# Bacterial transcription activator, effector binding domain: a nanobody interface, mutation by mutation

Target, the effector binding domain of a bacterial transcription activator from Actinomycetes: MTDSVLNGSPDRIRREDVAVMERTGRDELSEMQALWAGFEDLVGLRGRKMYARADEREGTYTVCTPVKPEDDPAGLGLRVGTLPGGWYLRGRLVGEPPGLYGRIAPGFDELMAVAEPDEARPLVEFYRRYDQVELWLPIRE

Starting nanobody, the first baseline: QVQLQESGGGLVQPGGSLRLSCAASGSVSSIQGMGWYRQPPGKQREWVATISDDGSTYYADSVKGRFAISRDNAKNTVYLQMNDLKPEDTAVYYCNAFVKGVSSWGQGTQVTVSS

Predicted structure:
């Protein structure tokens, strides 16, 4: 696909449930910068893997990071939730932000063109590195 | 909320040019970038070009050298100059604006390139 926004071919991965500290907002552009910045300020970026979950049914977007043994979520005013495990079709994006982020939505469109989503679980964005985002489309086994 | 209004589509012969516009309104100061996508008949929507809030531009391989994305910050408007148009460029063209994985989309404007 010469016009694919994904880097490389999608692959199937299986994940376990992961306990996360999280904050949820509405799935609206006007709220996203404050949601991300506020969360990052609370948890810090050093040594952290940052994720987001998008729930189309509820119109919500949740930013989250796995809980480490030294964390105090209640002290930070953060709830503890779950990054759901299960099977995912994973796409990869590589590039310079913020231009990289413009490929997230069409990247999920490409994944949905080749696999039927498991609508019981949210879409997952994994901000793996400064210049790398993984897109995890939930799928049934 | 960010609202997007596209214009400039139409019918053009192969080798011709069109300029698409996308005016953004609302909470525009928070967006990280804007882009153009297209949906050819019977195919999935595909990425065309992106311009980031820092002015950097990015293009799909199929349009490099023929299309140019630009922005007029005073008018909160993004343009797509399309030159040397080919029949395979026929599609509905959509503008978007994004912050991380969240996007807002315009209604689309039809571009038809017909010999």
């Amino acid at each position: 696909m010469t016009d694919s926004v994904l880097n490389g071919s999608p692959d199937r991965i299986r994940r376990e449930d992961v306990a996360v500290m999280e904050r949820t907002g509405r799935d609206e552009l006007s709220e996203m910068q404050a949601l991300w910045a506020g969360f990052e300020d609370l948890v810090g970026l050093r040594g952290r893997k940052m994720y987001a979950r998008a729930d189309e049914r509820e119109g919500t977007y949740t930013v989250c990071t796995p809980v480490k043994p030294e964390d105090d979520p209640a002290g930070l005013g953060l709830r503890v939730g779950t990054l759901p495990g299960g099977w995912y079709l994973r796409g990869r994006l590589v590039g310079e932000p913020p231009g990289l982020y413009g490929r997230i939505a069409p990247g999920f469109d490409e994944l949905m063109a080749v696999a039927e989503p498991d609508e019981a679980r949210p879409l997952v964005e994994f901000y793996r590195r400064y210049d790398q985002v993984e897109l995890w489309l939930p799928i049934r086994e | 909320q960010v609202q997007l209004q596209e214009s400039g589509g139409g019918l053009v012969q192969p080798g011709g040019s069109l300029r698409l516009s996308c005016a953004a309104s609302g909470s525009v100061s928070s967006i990280q970038g804007m882009g153009w996508y297209r949906q050819p008949p019977g195919k999935q929507r595909e990425w065309v070009a992106t311009i980031s809030d820092d002015g950097s531009t990015y293009y799909a391989d199929s349009v490099k050298g023929r299309f140019a994305i630009s922005r007029d910050n005073a008018k909160n408007t993004v343009y797509l100059q399309m030159n040397d148009l080919k029949p395979e460029d026929t599609a509905v063209y959509y503008c978007n604006a994004f912050v991380k994985g969240v996007s807002s989309w315009g209604q689309g404007t039809q571009v038809t390139v017909s010999s």

All structures and binding effects described here are computed predictions, not measurements. Residues are numbered sequentially along each chain.

## F98H with S104V

The first candidate carries two mutations in CDR3. In the baseline, the binder's Phe98 packs against Pro98, Tyr101 and Gly102 of the target, while Ser104, near the end of the loop, rests on the target's Leu29. F98H replaces a fully apolar ring with a smaller, more polar one; S104V replaces a small polar side chain with an apolar one.

The predicted change in binding is a large decrease, so the baseline stays as it is. The model finds no reliable placement for either new side chain. Losing the apolar ring of Phe98 may be part of the reason, but the two mutations came together and their effects cannot be separated.

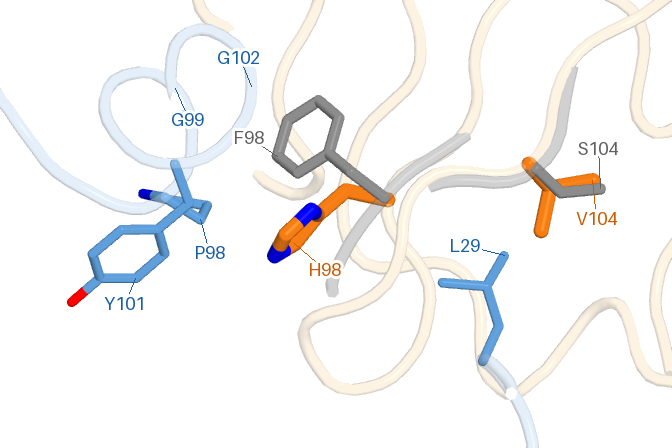
F98H and S104V laid onto the earlier design's pose, with the old side chains in gray, the new ones in orange and the target's Leu29, Pro98, Gly99, Tyr101 and Gly102 in blue. Each close-up shows one of several predicted models, with close polar atoms joined by dashes; the text goes by what most predictions agree on, which may be fewer bonds.

## Q32N

This candidate has a single mutation in CDR1. Gln32 of the binder packs against the target's Pro98 and Tyr101. Asparagine keeps the amide group but is shorter by one carbon.

For this binder, Q32N is predicted to help binding, and it is carried forward into the baseline. Asn32 still packs on Pro98 but no longer reaches Tyr101. The contact list therefore gets shorter while the prediction improves, and the contacts alone do not explain why.

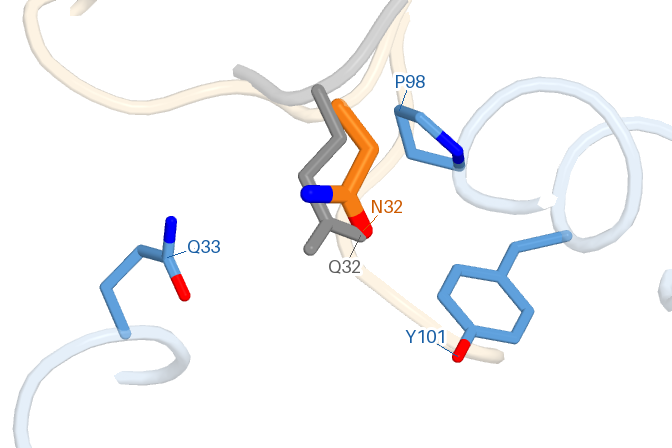
Q32N in CDR1, shown with the target's Gln33, Pro98 and Tyr101.

## N32H with D53G

Position 32 changes again, this time together with Asp53 in CDR2. Asn32 packs on the target's Pro98, and Asp53 makes only marginal contact with that same proline. N32H brings in an aromatic ring, and D53G removes a charged side chain altogether.

With both mutations in place, interaction with the target is predicted to be strongly disfavoured, and the baseline is kept. Yet His32 gains contacts: a hydrogen bond to the target's Gln33 and packing on both Pro98 and Tyr101. Gly53 stays marginal. Elsewhere, the binder's Arg45 loses its salt bridge with the target's Asp109, and the loss of that charge pair may outweigh the local gains. Neither mutation can be blamed individually.

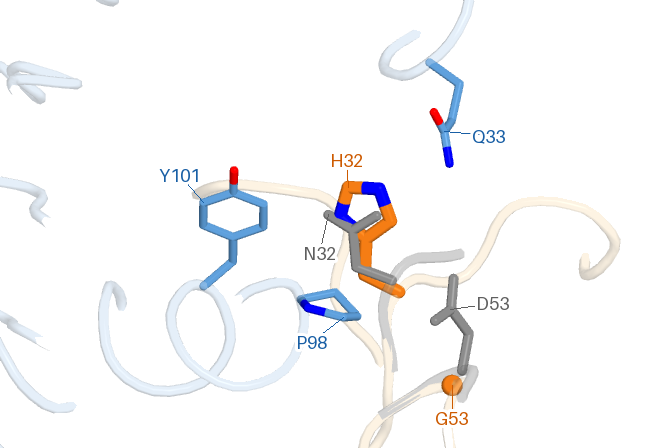
N32H and D53G, shown with the target's Gln33, Pro98 and Tyr101.

## T50N with G101Q

Thr50, in CDR2, lies at the margin of the interface near the target's Gly99. Gly101, in CDR3, has no side chain to offer, but its backbone hydrogen-bonds to the target's Tyr127. T50N adds an amide, and G101Q puts a long polar side chain where there was none.

We'd expect this candidate to bind far more weakly than the baseline, which remains unchanged. Neither new residue is placed with confidence. A side chain as large as glutamine may be hard to fit at position 101, though T50N could also contribute.

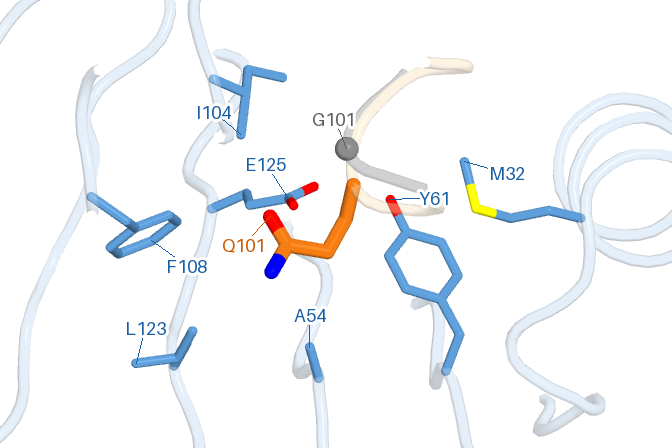
G101Q in CDR3, shown with the target's Met32, Ala54, Tyr61, Ile104, Phe108, Leu123 and Glu125.

## S52L with G101S

Ser52, in CDR2, packs on the target's Pro98, and Gly101 still makes its backbone hydrogen bond to Tyr127. S52L swaps a small polar side chain for a larger apolar one, while G101S adds only a small hydroxyl-bearing group.

Introducing S52L and G101S into the binder is predicted to raise its affinity for the target, and both are carried forward. The whole pose shifts. Leu52 now packs on Gly102. Ser101 packs on Phe108 and Glu125, and hydrogen-bonds to Glu125 through both its backbone and its side chain. Asn32 moves from Pro98 to Gly102, and the binder's Tyr37 exchanges its contacts with Gly102 and Pro106 for a hydrogen bond to, and packing against, Asp109. A small polar group suits the carboxylate of Glu125, which may account for part of the gain; how much Leu52 adds is unresolved.

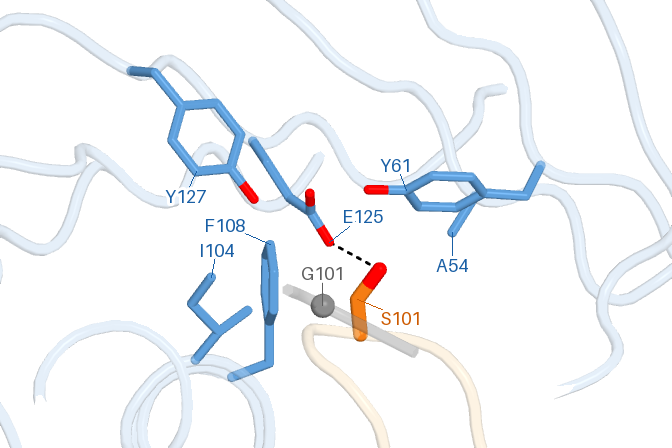
G101S in CDR3, shown with the target's Ala54, Tyr61, Ile104, Phe108, Glu125 and Tyr127.

## Y58H with F98Y

In the shifted pose, the binder's Tyr58, in CDR2, packs on the target's Ser4 and Val5. Phe98 now packs on Gly102, Ala105 and Pro106. Y58H exchanges one aromatic ring for a smaller, more polar one, and F98Y adds a hydroxyl to the other.

The double mutant is predicted to lose a great deal of affinity, and the baseline stands. On paper its contacts look richer. His58 hydrogen-bonds to both the backbone and the side chain of Asp3 and packs on Asp3 and Val5. Tyr98 keeps all three of Phe98's partners and gains a hydrogen bond to the backbone of Gly102. Asn32 also picks up Tyr101. Nothing in these contacts explains the decline.

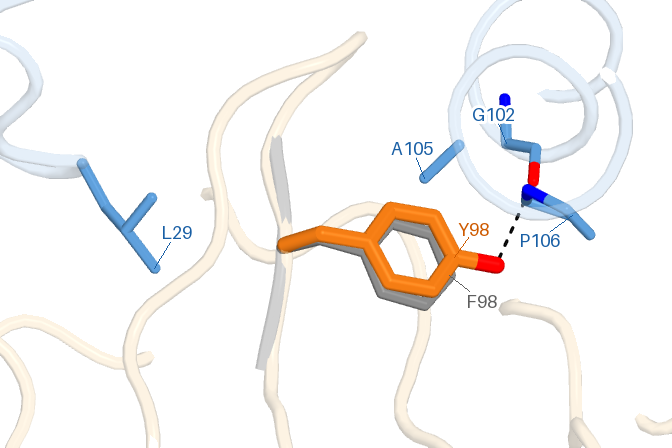
F98Y in CDR3, shown with the target's Leu29, Gly102, Ala105 and Pro106.

## N32Q with K100P

N32Q restores the starting residue in CDR1, where Asn32 now packs on Gly102. K100P changes a much busier CDR3 residue: Lys100 packs on the target's Met32, Tyr101, Ile104 and Tyr127, and its backbone hydrogen-bonds to the backbone of Ala105.

The predicted change in binding is a large decrease, and the baseline is retained. Neither residue has a trustworthy placement. Proline has neither lysine's long side chain nor its backbone N–H, so K100P is a plausible cause, but N32Q has not been ruled out.

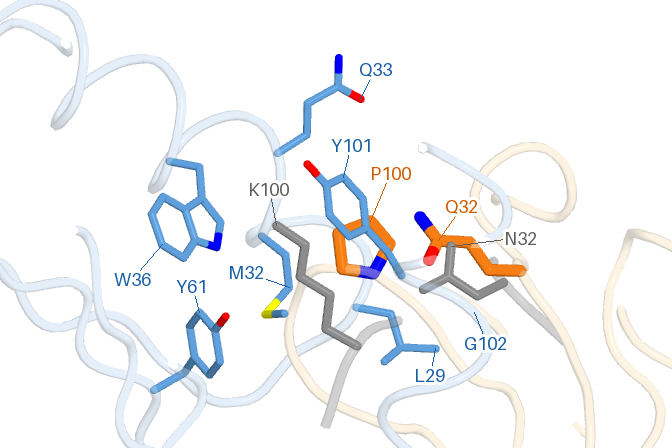
N32Q and K100P laid onto the earlier design's pose, shown with the target's Leu29, Met32, Gln33, Trp36, Tyr61, Tyr101 and Gly102.

## S101G

This single mutation returns position 101 to glycine within the shifted pose. Ser101 packs on the target's Phe108 and Glu125 and makes two hydrogen bonds to Glu125, one from its backbone and one from its side chain.

For this binder, S101G is predicted to hinder binding severely, and Ser101 stays in the baseline. Gly101 keeps only the backbone hydrogen bond. Lys100 also loses its backbone pairing with Ala105, while Asn32 gains Tyr101 and Val102 gains Glu28. With no other mutation present, the result suggests that the small serine side chain matters in this pose.

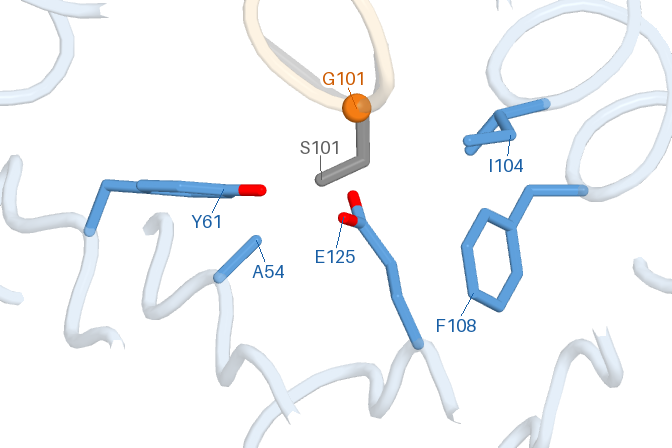
S101G in CDR3, shown with the target's Ala54, Tyr61, Ile104, Phe108 and Glu125.

## Y58P with S101D

Tyr58 packs on Ser4 and Val5, and Ser101 holds its contacts with Phe108 and Glu125. Y58P removes an aromatic ring from CDR2, and S101D gives CDR3 a negative charge.

Interaction with the target is predicted to be strongly disfavoured, and the baseline does not change. The binder adopts a different pose, in which Pro58 packs on the target's Ala19 and Val80 and Asp101 sits loosely near Arg23 and Gly77. In the original pose Asp101 would face Glu125, and repulsion between like charges may help drive the binder away. The loss of Tyr58 may matter too.

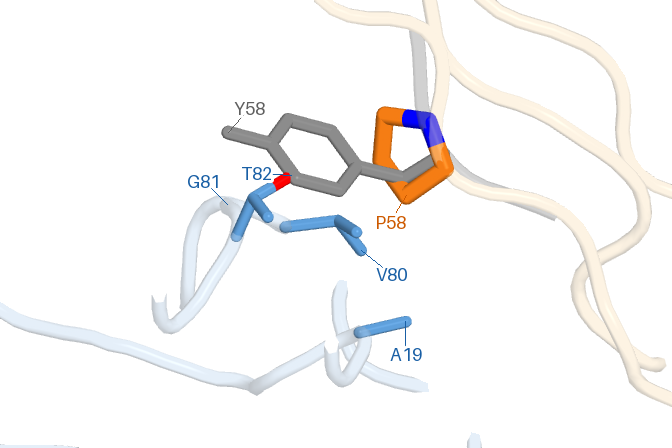
Y58P, with the old binder laid onto the new pose, shown with the target's Ala19, Val80, Gly81 and Thr82.

## L52V with S103D

Leu52 packs on Gly102, and Ser103, in CDR3, grazes the target's Leu29. L52V shortens an apolar side chain; S103D adds a negative charge.

We'd expect this candidate to bind less well than the baseline, which is kept. Val52 still packs on Gly102, Asp103 lies at the edge of Leu29 and Ala105, and Asn32 gains Tyr101. A charge beside apolar side chains is a likely liability, but this pair cannot show whether L52V matters.

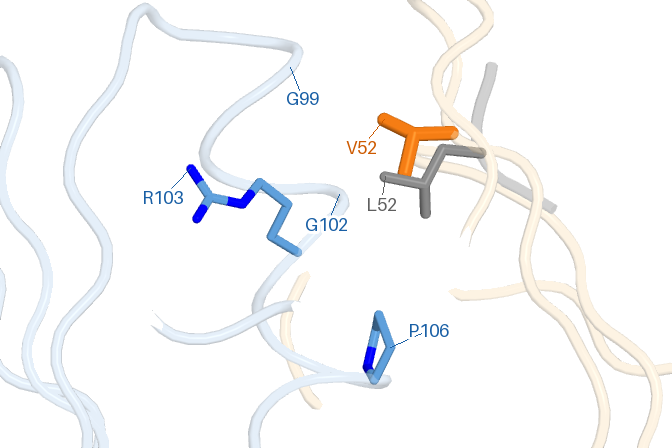
L52V in CDR2, shown with the target's Gly99, Gly102, Arg103 and Pro106.

## I31V with A97P

Ile31, in CDR1, and Ala97, at the start of CDR3, both lie at the margin of the target's Leu29. I31V trims an apolar side chain slightly, while A97P introduces a conformationally restricted residue.

Introducing the pair is predicted to lower the binder's affinity for the target sharply, so neither mutation is kept. The model cannot place either residue reliably. Proline's rigidity may disturb CDR3, though the pair leaves that unproven.

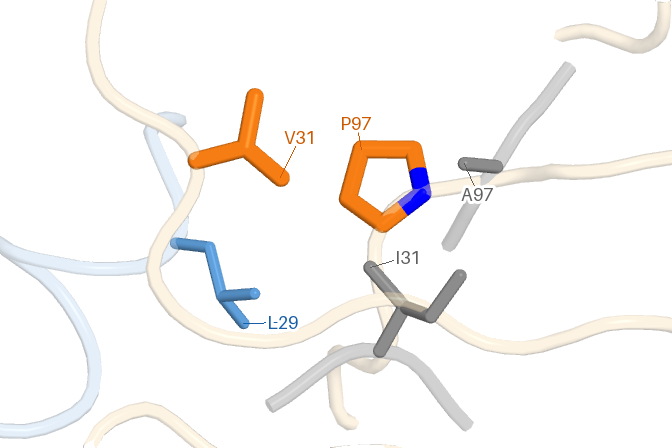
I31V and A97P, shown with the target's Leu29.

## K100V

Lys100 is tested alone here. Its long side chain packs on Met32, Tyr101, Ile104 and Tyr127, and its backbone pairs with Ala105. Valine is shorter and uncharged.

The K100V variant is predicted to lose much of its affinity, and lysine remains in the baseline. Val100 keeps the backbone hydrogen bond and packs on Tyr61 and Ile104, but contact with Met32, Tyr101 and Tyr127 is gone. Ser101 also stops packing on Glu125, while Val102 gains Glu28. The shorter side chain probably covers too little of this surface.

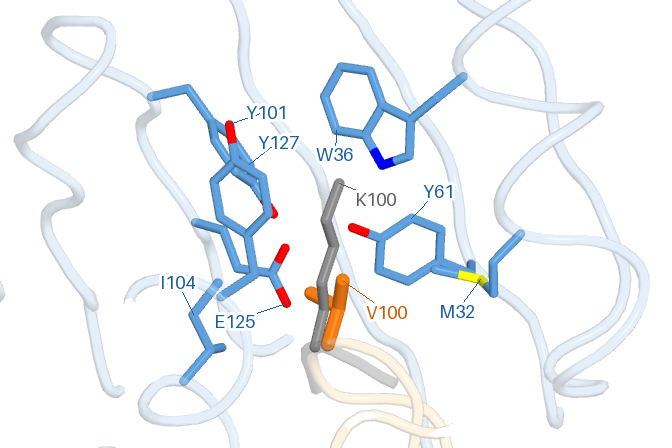
K100V in CDR3, shown with the target's Met32, Trp36, Tyr61, Tyr101, Ile104, Glu125 and Tyr127.

## S103D

The aspartate at position 103 now appears without L52V. Ser103 makes only marginal contact with Leu29.

The predicted change in binding is a decrease, and the baseline keeps its serine. Asp103 remains marginal. Asn32 gains Tyr101 and the binder's Asp61 gains Thr2, but Trp47 no longer packs on Asp109. The added charge appears unfavourable by itself, perhaps because it gains no polar partner.

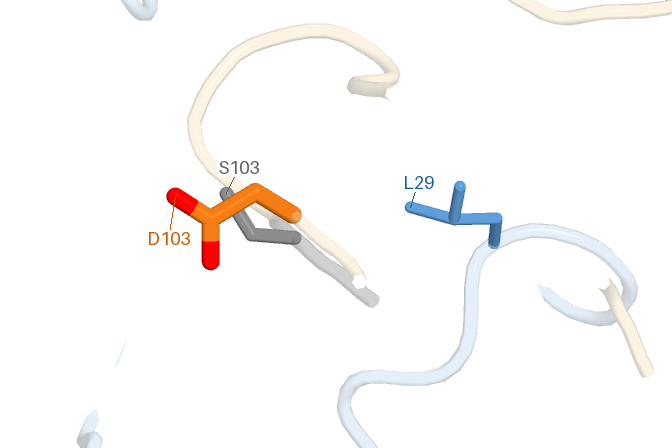
S103D in CDR3, shown with the target's Leu29.

## S30V with F98K

Ser30, in CDR1, is another marginal neighbour of the target's Leu29, while Phe98 packs on Gly102, Ala105 and Pro106. S30V adds apolar bulk, and F98K replaces an aromatic ring with a flexible, charged chain.

For this binder, the combination is predicted to hinder binding, and the baseline is unchanged. Val30 does pack on the target's Leu29 and Ser30, but Lys98 retains only Ala105. Giving up the apolar ring probably costs more than Val30 returns, although the two were not tested apart.

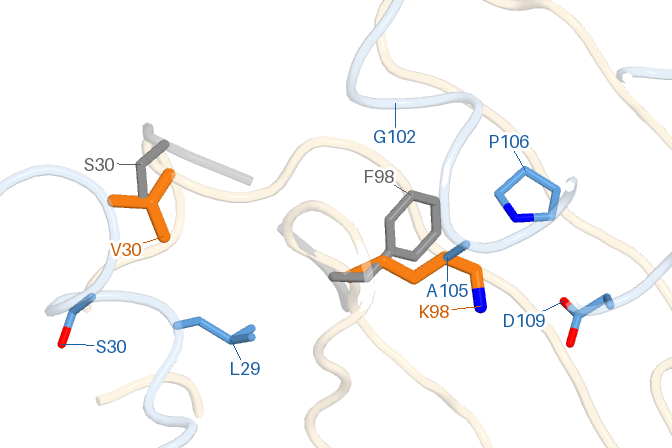
S30V and F98K, shown with the target's Leu29, Ser30, Gly102, Ala105, Pro106 and Asp109.

## S27H with Y58F

Ser27, in CDR1, lies at the margin of the target's Ser30, and Tyr58 packs on Ser4 and Val5. S27H adds an aromatic ring, and Y58F removes only a hydroxyl.

Interaction with the target is predicted to be essentially unaffected, so the baseline stands. His27 now packs on Ser30, and Phe58 keeps both of Tyr58's partners. The hydroxyl of Tyr58 may be dispensable, unless small opposing effects cancel out.

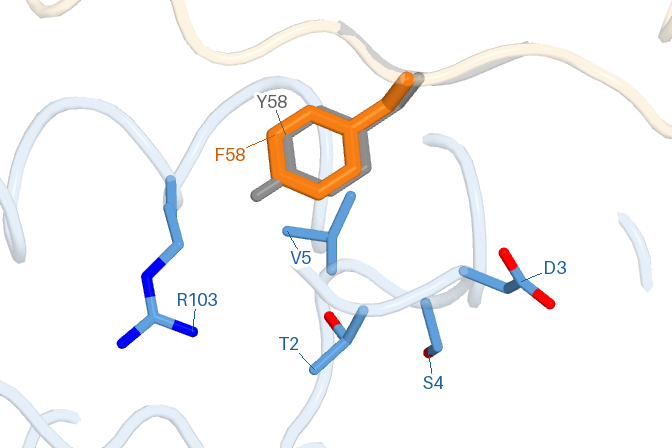
Y58F in CDR2, shown with the target's Ser4 and Val5 along with Thr2, Asp3 and Arg103.

## The overall best design

The best design is the one reached with S52L and G101S on top of Q32N. It is predicted to bind far better than the starting nanobody.

Final nanobody: QVQLQESGGGLVQPGGSLRLSCAASGSVSSINGMGWYRQPPGKQREWVATILDDGSTYYADSVKGRFAISRDNAKNTVYLQMNDLKPEDTAVYYCNAFVKSVSSWGQGTQVTVSS

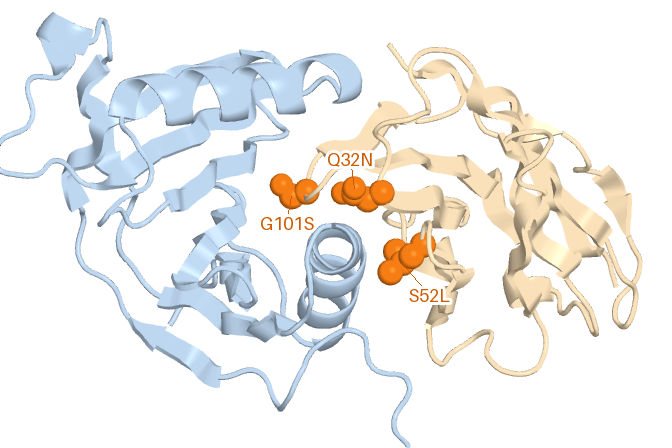
The whole final complex, with the target in pale blue, the binder in pale orange and the side chains that differ from the start as orange spheres.

## What this target wants from a binder

The predictions favor an interface centred on CDR3. At position 101, they favor a small polar residue: serine suits Glu125 and Phe108, and glycine is much worse in the same pose. Aspartate and glutamine also fare badly, though only in pairs, and glutamine only in the earlier pose. At position 100, a long lysine is favored across Met32, Tyr101, Ile104 and Tyr127; valine alone costs a great deal.

Position 98 appears to want phenylalanine against Gly102, Ala105 and Pro106. Histidine, tyrosine and lysine all accompany losses, but never alone. Position 58 seems to need an aromatic ring over Ser4 and Val5, with phenylalanine tolerated and histidine or proline suspect.

Asparagine is favored over glutamine at position 32 in the starting pose, for reasons the contacts leave open. Leucine at position 52 belongs to the best design, but its own share is unknown.

The predictions advise against a negative charge at position 103 and urge caution with proline in CDR3. They also caution against judging by contact lists alone, since several candidates gain contacts while their predicted binding falls.